# Substitutions in a minibinder against a DUF1834 family protein

Target, a DUF1834 family protein or one domain of it: MSAAPFDVAPVQERVRTLVPTLRLVAGAADYAAVKSLADFPAPCAYVVLAAEQYTNAPAGHGRPGEQVPVSQDGAVTFGIVVAVRNYREQRGAQVSQELIAVLGAIRGAVVGYVPPGAGTRPCQLSRGRLADYDAGTALWEDVYTTSQSIGVLA

Starting minibinder: MKKKKRSSEDKKREFEEFAEEFQSFLNDFIRSFEERGREPTLEDLERLAGYDSDAFDFFKKYGISERRAKNIMRFYMELMLEAYELAKRLRRRQ

Here is the predicted structure of the unmutated complex.
């Protein structure tokens, strides 16, 4: 059992593998480095770790200076940002058909997926929203939750 | 020629460090609402970020538009609020 932070790389690879129409699947640094909406290599997705929340677990007292076995369960929050560029305006709708199709594919790859690691649970979608839209580029944000267990000393 | 082979990796590291620092800043701000006896909202976070000139200076340094900077910061705000709300649900279930 590891005490390392949750690793989003398996989620990135799963999306890349199961949604091959995406030109790029990357992480937080690559998302933050895109200078304008026009510069996204759409269709693309960015998987970003947000937070981990652990609760205290029962453990022995130990002695000062010692390390005792501890195992903790935690909730993990991560986001997926999706950029899609559409050459046509959608009649009567705010969201293009291409965006809906790409989002559906990504959600289909991630919802229910059990990431590798101890105590992980199926990923669930928490919320989504249209973050921005300009000049035919739509930027959408989904928030997911999962879990993992961390521990030291078996 | 003095082009370093690590310049693109150095930029990626700087953006990762920014993200970690910004998330930590947001987390501390959200936790401060426990002393105030009320729940933080997205509006509270957006108001605070509107005064964070250091964050905008960072984005400007790298040629990132103000519109994109707002997209990025709002995304982190929403993620940190969701994490906070999840933690509350876990406490209530106990």
């Amino acid at each position: 059992m590891s005490a390392a932070p949750f690793d989003v790389a398996p989620v990135q690879e799963r999306v890349r593998t199961l949604v091959p129409t995406l030109r790029l699947v990357a992480g937080a640094a690559d998302y933050a480095a895109v200078k304008s909406l026009a510069d996204f290599p759409a269709p693309c997705a960015y998987v970003v770790l947000a937070a981990e929340q652990y609760t205290n677990a029962p453990a022995g007292h130990g002695r000062p200076g010692e390390q005792v076995p501890v195992s903790q369960d935690g909730a993990v929050t991560f986001g997926i940002v999706v950029a899609v560029r559409n050459y046509r305006e959608q009649r009567g709708a705010q969201v293009s058909q291409e965006l809906i199709a790409v989002l559906g594919a990504i959600r289909g790859a991630v919802v229910g997926y059990v990431p590798p690691g101890a105590g992980t649970r199926p990923c669930q979608l928490s919320r989504g929203r249209l973050a921005d839209y300009d000049a035919g580029t739509a930027l959408w944000e989904d928030v997911y939750t999962t879990s993992q267990s961390i521990g030291v000393l078996a | 020629m003095k082009k370093k082979k690590r310049s693109s990796e150095d930029k990626k590291r700087e953006f990762e460090e920014f993200a970690e620092e910004f998330q930590s800043f947001l987390n501390d701000f959200i936790r401060s609402f426990e002393e105030r006896g009320r729940e933080p909202t997205l509006e509270d976070l957006e108001r605070l970020a509107g005064y964070d000139s250091d964050a905008f200076d960072f984005f400007k340094k790298y040629g990132i538009s103000e519109r994109r900077a707002k997209n990025i910061m709002r995304f982190y705000m929403e993620l940190m609020l969701e994490a906070y709300e999840l933690a509350k649900r876990l406490r209530r279930r106990q």

All structures and outcomes here are computed rather than measured, and real binding may differ.

## Lysine 11 to arginine, leucine 79 to methionine

Computed binding goes up with these two binder substitutions. In helix 1, Lys11 has no steady partner, whereas Arg11 rests against target Ala33. In helix 4, Met79 keeps leucine's contacts with target Ala50 and Val143 and adds Val48, plausibly because its longer, flexible chain reaches further across this nonpolar strand surface. Either change could be responsible, and both enter the baseline, the best design so far.

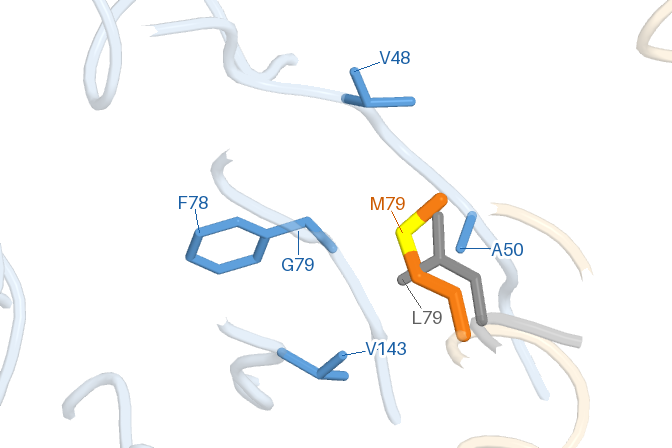
Leucine 79 (gray) to methionine (orange), with target Val48, Ala50 and Val143 in blue. Here and below, any dashes link polar atoms that lie close in one sampled model; the discussion ignores those that don't recur across predictions.

## Arginine 31 to proline, glutamate 78 to proline

This pair is predicted to be very damaging. The binder's Glu78 forms a salt bridge with target Arg129 in the baseline, while its Arg31 has no steady target contact. The mutant cannot be placed reliably. Proline lacks the backbone hydrogen a helix needs, so helices 1 and 4 may both be disrupted.

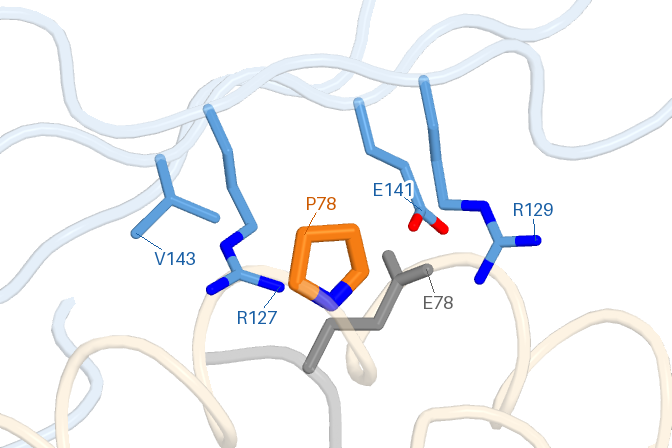
Glutamate 78 to proline, overlaid on the baseline pose, with target Arg129 and Glu141.

## Arginine 67 to leucine, glutamate 82 to leucine

Two leucines in helix 4 bring a large predicted loss. Binder Arg67 normally pairs with target Asp132 and Asp134, while binder Glu82 pairs with target Arg127 and hydrogen-bonds to Ser126. Leucine can supply none of these polar links, which may be why no dependable pose emerges.

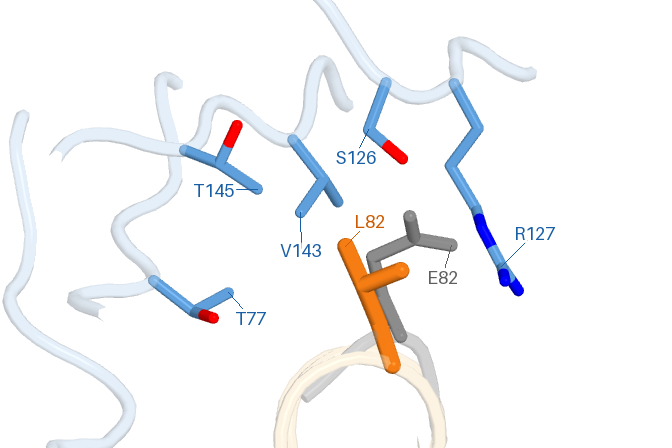
Glutamate 82 to leucine, with target Ser126, Arg127 and Val143.

## Glutamine 23 to isoleucine, isoleucine 64 to methionine

Computed binding goes down for this mutant. In helix 1, Gln23 hydrogen-bonds to the backbone of target Ala50, which nonpolar Ile23 can only graze. In the binder's loop, Met64 lies against target Ala32 instead of Ala33 and Lys35. New contacts elsewhere, including a hydrogen bond from binder Asn27 to target Gln53, apparently fail to compensate.

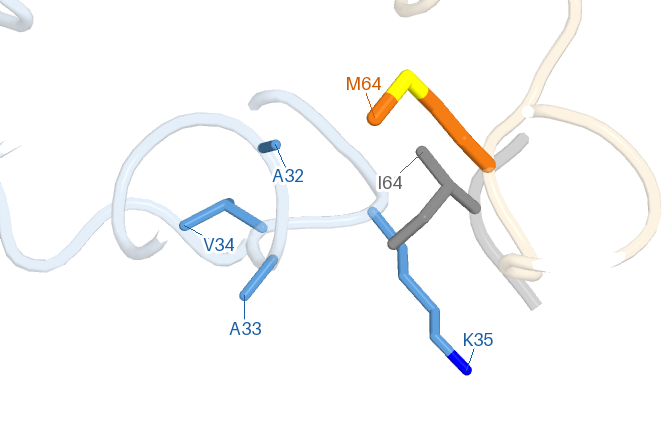
Isoleucine 64 to methionine, with target Ala32, Ala33 and Lys35.

## Isoleucine 64 to valine, tyrosine 76 to histidine

These substitutions are predicted to be very harmful. The shorter Val64 gives up target Ala33 and Lys35 and merely brushes their neighbours, while His76 in helix 4 keeps tyrosine's contact with target Val48. Binder Arg11 and Lys12 also lose the target helix at Ala29, Asp30 and Ala33, suggesting that the disturbance spreads to helix 1.

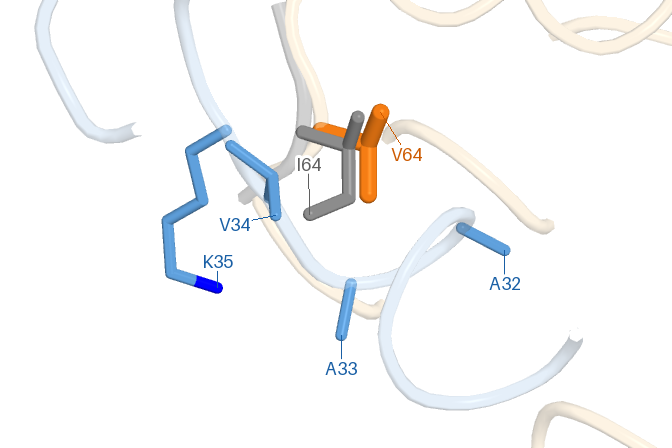
Isoleucine 64 to valine, with target Ala32 through Lys35.

## Arginine 31 to serine, arginine 67 to tryptophan

Computed binding goes down sharply. Binder position 31 has no steady target contact before or after, so position 67 is the likelier cause. Trp67 hydrogen-bonds to target Asp132 but, being neutral, forfeits the salt bridges to Asp132 and Asp134. The bond to the backbone of target Tyr133 also disappears, along with contacts made by binder Lys12 and Gln23.

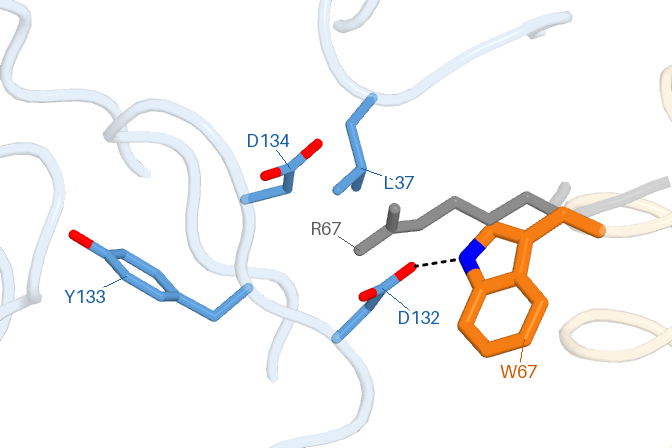
Arginine 67 to tryptophan, with target Asp132, Tyr133 and Asp134.

## Arginine 67 to proline, phenylalanine 75 to aspartate

The predicted loss is large, and the mutant has no reliable placement. Binder Phe75 ordinarily sits among target Tyr31, Val48, Gly79, Val81 and Glu141. Aspartate would put a charge on this largely nonpolar patch, beside another acid. Pro67 removes arginine's salt bridges and may distort helix 4, so either substitution could suffice.

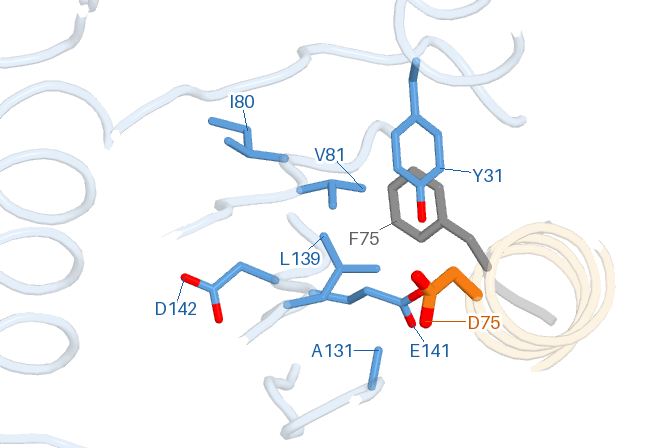
Phenylalanine 75 to aspartate, overlaid on the baseline pose, with target Tyr31, Val81 and Glu141.

## Phenylalanine 15 to arginine, methionine 79 to leucine

This combination is predicted to be harmful. Phe15 in helix 1 covers target Ala28, Ala29 and Ala32, a surface with little to offer a charged group, and Arg15 finds no lasting partner. Returning to Leu79 gives up target Val48. Binder Phe18 and Phe22 pick up contacts on the target helix, but Arg11 and Lys12 lose theirs.

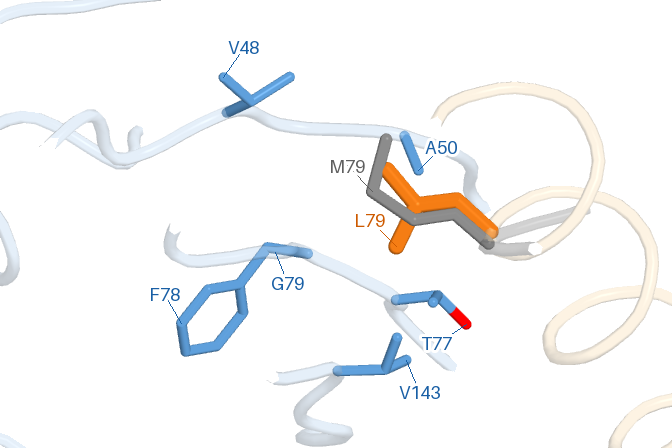
Methionine 79 to leucine, with target Val48, Ala50 and Val143.

## Isoleucine 72 to arginine, glutamate 78 to arginine

With two new arginines in helix 4, computed binding goes down steeply and the pose becomes uncertain. Binder Ile72 fits against target Tyr31 and Ala32, where a long, charged chain is probably hard to accommodate. Arg78 would face target Arg129, replacing a salt bridge with like charges.

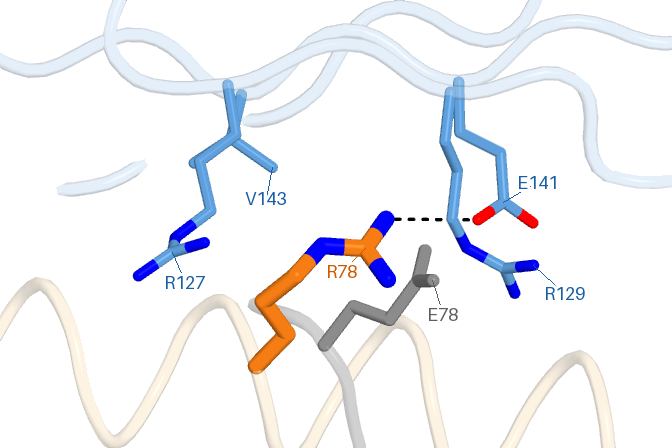
Glutamate 78 to arginine, with target Arg127, Arg129 and Glu141.

## Phenylalanine 15 to threonine, tyrosine 76 to isoleucine

Replacing these aromatic residues is predicted to be highly damaging. Thr15 leaves the target's alanine patch and only skims Asp30, while Ile76 reduces the packing on target Val48 to a light touch. Binder Arg11 and Lys12 again lose their contacts. Smaller, branched side chains seem unable to cover what the rings do, and they also tend to suit helices less well.

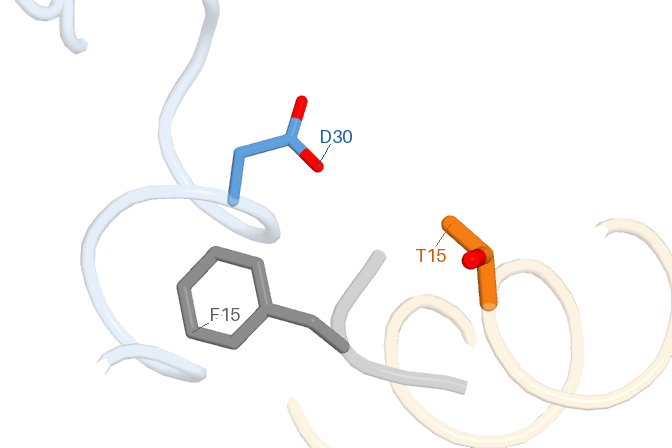
Phenylalanine 15 to threonine, with target Asp30 and the baseline binder overlaid on the new pose.

## Arginine 67 to lysine, leucine 86 to alanine

The result is a predicted loss. Lys67 keeps the salt bridge to target Asp132 but not the links to Asp134 and Tyr133, suggesting that arginine's broad, forked tip matters beyond its charge. Further along helix 4, Ala86 scarcely reaches target Ala75 and Thr145, both of which leucine contacts. The two effects cannot be separated.

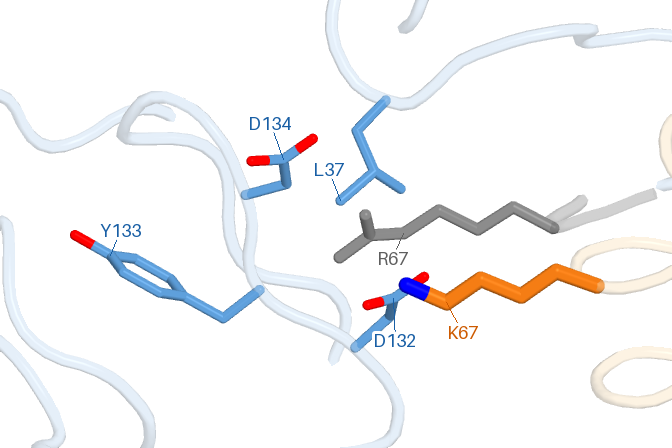
Arginine 67 to lysine, with target Asp132, Tyr133 and Asp134.

## Phenylalanine 75 to tyrosine, glutamate 78 to leucine

This mutant is predicted to be severely damaging, and no trustworthy pose is found. Tyrosine's extra hydroxyl may not fit where binder Phe75 meets target Val48, Gly79 and Val81. Leu78 drops the salt bridge to target Arg129 and would set a greasy chain among charged residues.

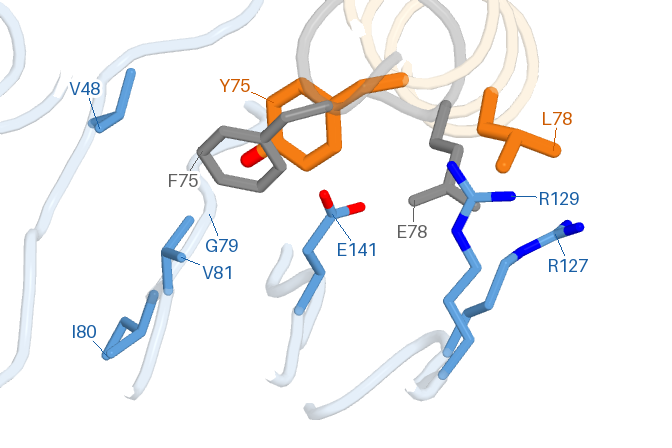
Phenylalanine 75 to tyrosine and glutamate 78 to leucine, with target Val48, Val81, Arg129 and Glu141.

## Glutamate 78 to serine, leucine 86 to glutamine

These substitutions are predicted to be advantageous, and both join the baseline. Ser78 only brushes the target, giving up the salt bridge to Arg129 but also removing a negative charge near target Glu141. Gln86 keeps leucine's contacts with target Ala75 and Thr145. Binder Met79, Glu82 and Leu90 add packing against target Gly79, Arg127 and Thr55, respectively.

The salt bridge at position 78 is therefore dispensable in this setting. A small, neutral residue may relieve repulsion and let helix 4 settle, although Gln86 could also contribute.

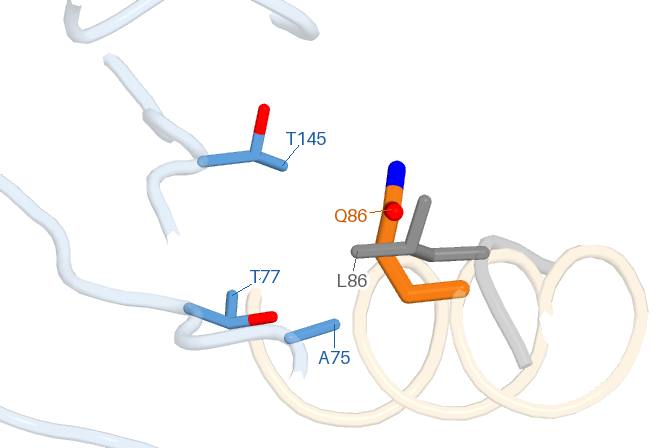
Leucine 86 to glutamine, with target Ala75, Thr77 and Thr145.

## Glutamate 82 to glutamine, alanine 83 to glutamine

Against the new baseline, computed binding goes down sharply, leaving no credible pose. Gln82 resembles glutamate in shape but lacks the charge that pairs with target Arg127. Its helix 4 neighbour Ala83 lightly touches target Ala51, Gln53 and Thr77, where a larger side chain might force a rearrangement.

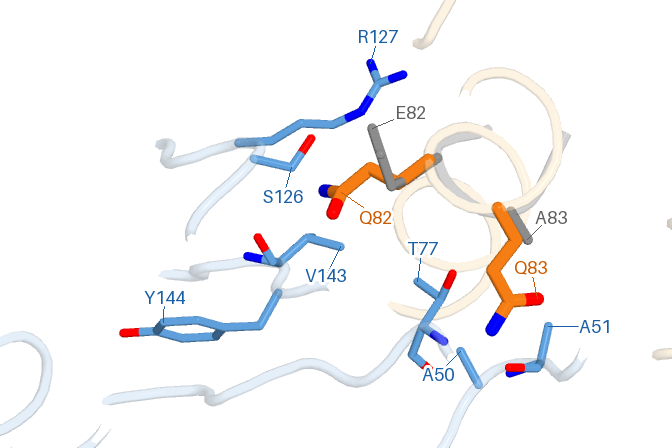
Glutamate 82 and alanine 83 to glutamine, overlaid on the baseline pose, with target Ala51, Thr77, Ser126 and Arg127.

## Glutamate 82 to glutamine, leucine 90 to methionine

This pair gives a large predicted loss. Gln82 leaves the site around target Ser126 and Arg127 for Ser96, Gln97 and Ile100, implying a displaced binder. Near the end of helix 4, Met90 retains none of leucine's contacts with target Gln53, Thr55 and Ala75. Both mutants carrying Gln82 fare badly, which points to the missing charge without isolating it.

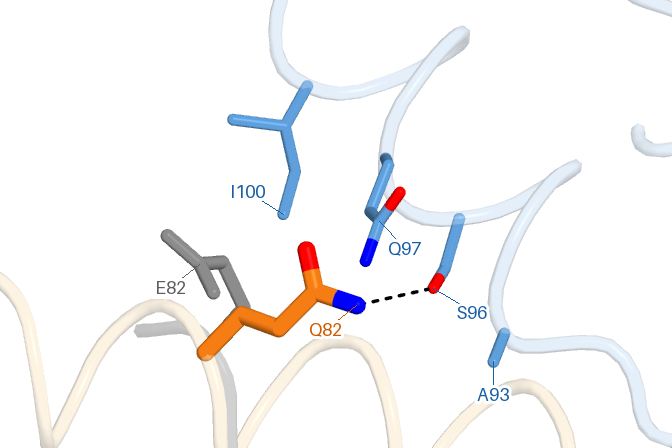
Glutamate 82 to glutamine, with target Ser96, Gln97 and Ile100 and the baseline binder overlaid on the new pose.

## Phenylalanine 15 to glycine, alanine 83 to glutamine

Together these are predicted to be very harmful. Gln83 finds room here, hydrogen-bonding to target Thr77 and the backbones of Glu52 and Ala75. Gly15, however, has no side chain to cover the target's alanine patch and may loosen helix 1, while binder Lys12 and Ile64 lose packing. These losses appear to outweigh any benefit from the new bonds.

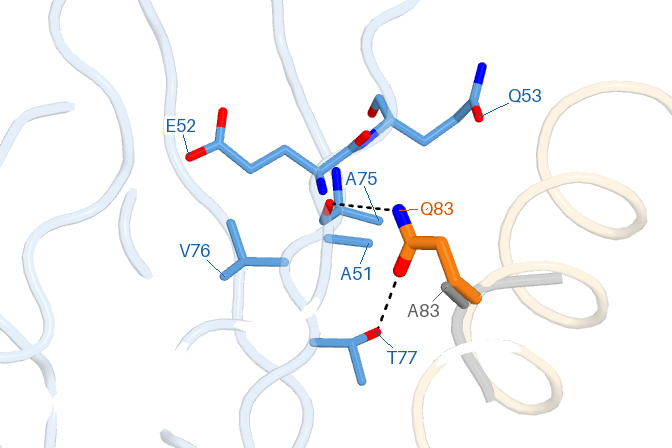
Alanine 83 to glutamine, with target Glu52, Ala75 and Thr77.

## The final design and what the predictions favor

The best design combines lysine 11 to arginine, glutamate 78 to serine, leucine 79 to methionine and leucine 86 to glutamine. Its interface is confidently modelled, and the predicted gain over the start is large.

Final sequence: MKKKKRSSEDRKREFEEFAEEFQSFLNDFIRSFEERGREPTLEDLERLAGYDSDAFDFFKKYGISERRAKNIMRFYMSMMLEAYEQAKRLRRRQ

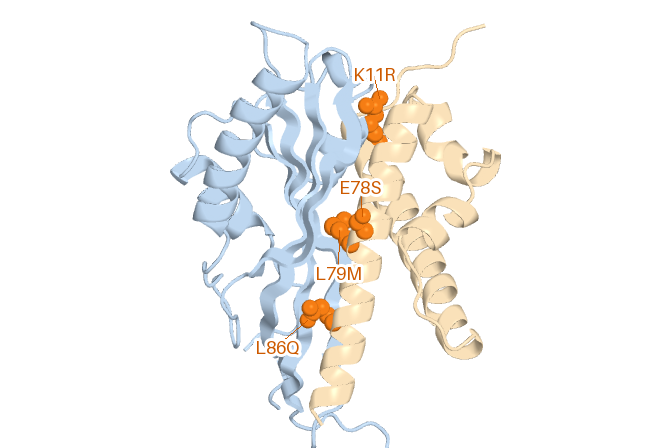
The final complex, with the target pale blue, the binder pale orange and the substituted side chains as orange spheres.

The predictions favor a binder whose helix 4 lies across the target's strands, with a nonpolar centre between two charged anchors. Binder Ile72, Phe75, Tyr76 and Met79 form that centre around target Tyr31, Val48 and Val143. The anchors are arginine at 67, for target Asp132 and Asp134, and glutamate at 82, for target Ser126 and Arg127. A small polar residue suits binder position 78, while 86 and 90 seem to need enough length to reach target Ala75.

Outside helix 4, the predictions favor Phe15 on the target's alanine patch, supported by Arg11 and Lys12, with Ile64 against target Ala33 and Lys35 and Gln23 bonding to the target backbone. They disfavor helical prolines, neutral anchors, added charge or polarity at binder positions 72 and 75, and removal of the ring at 15. Because every mutant carries two substitutions, these preferences for individual positions remain inferences.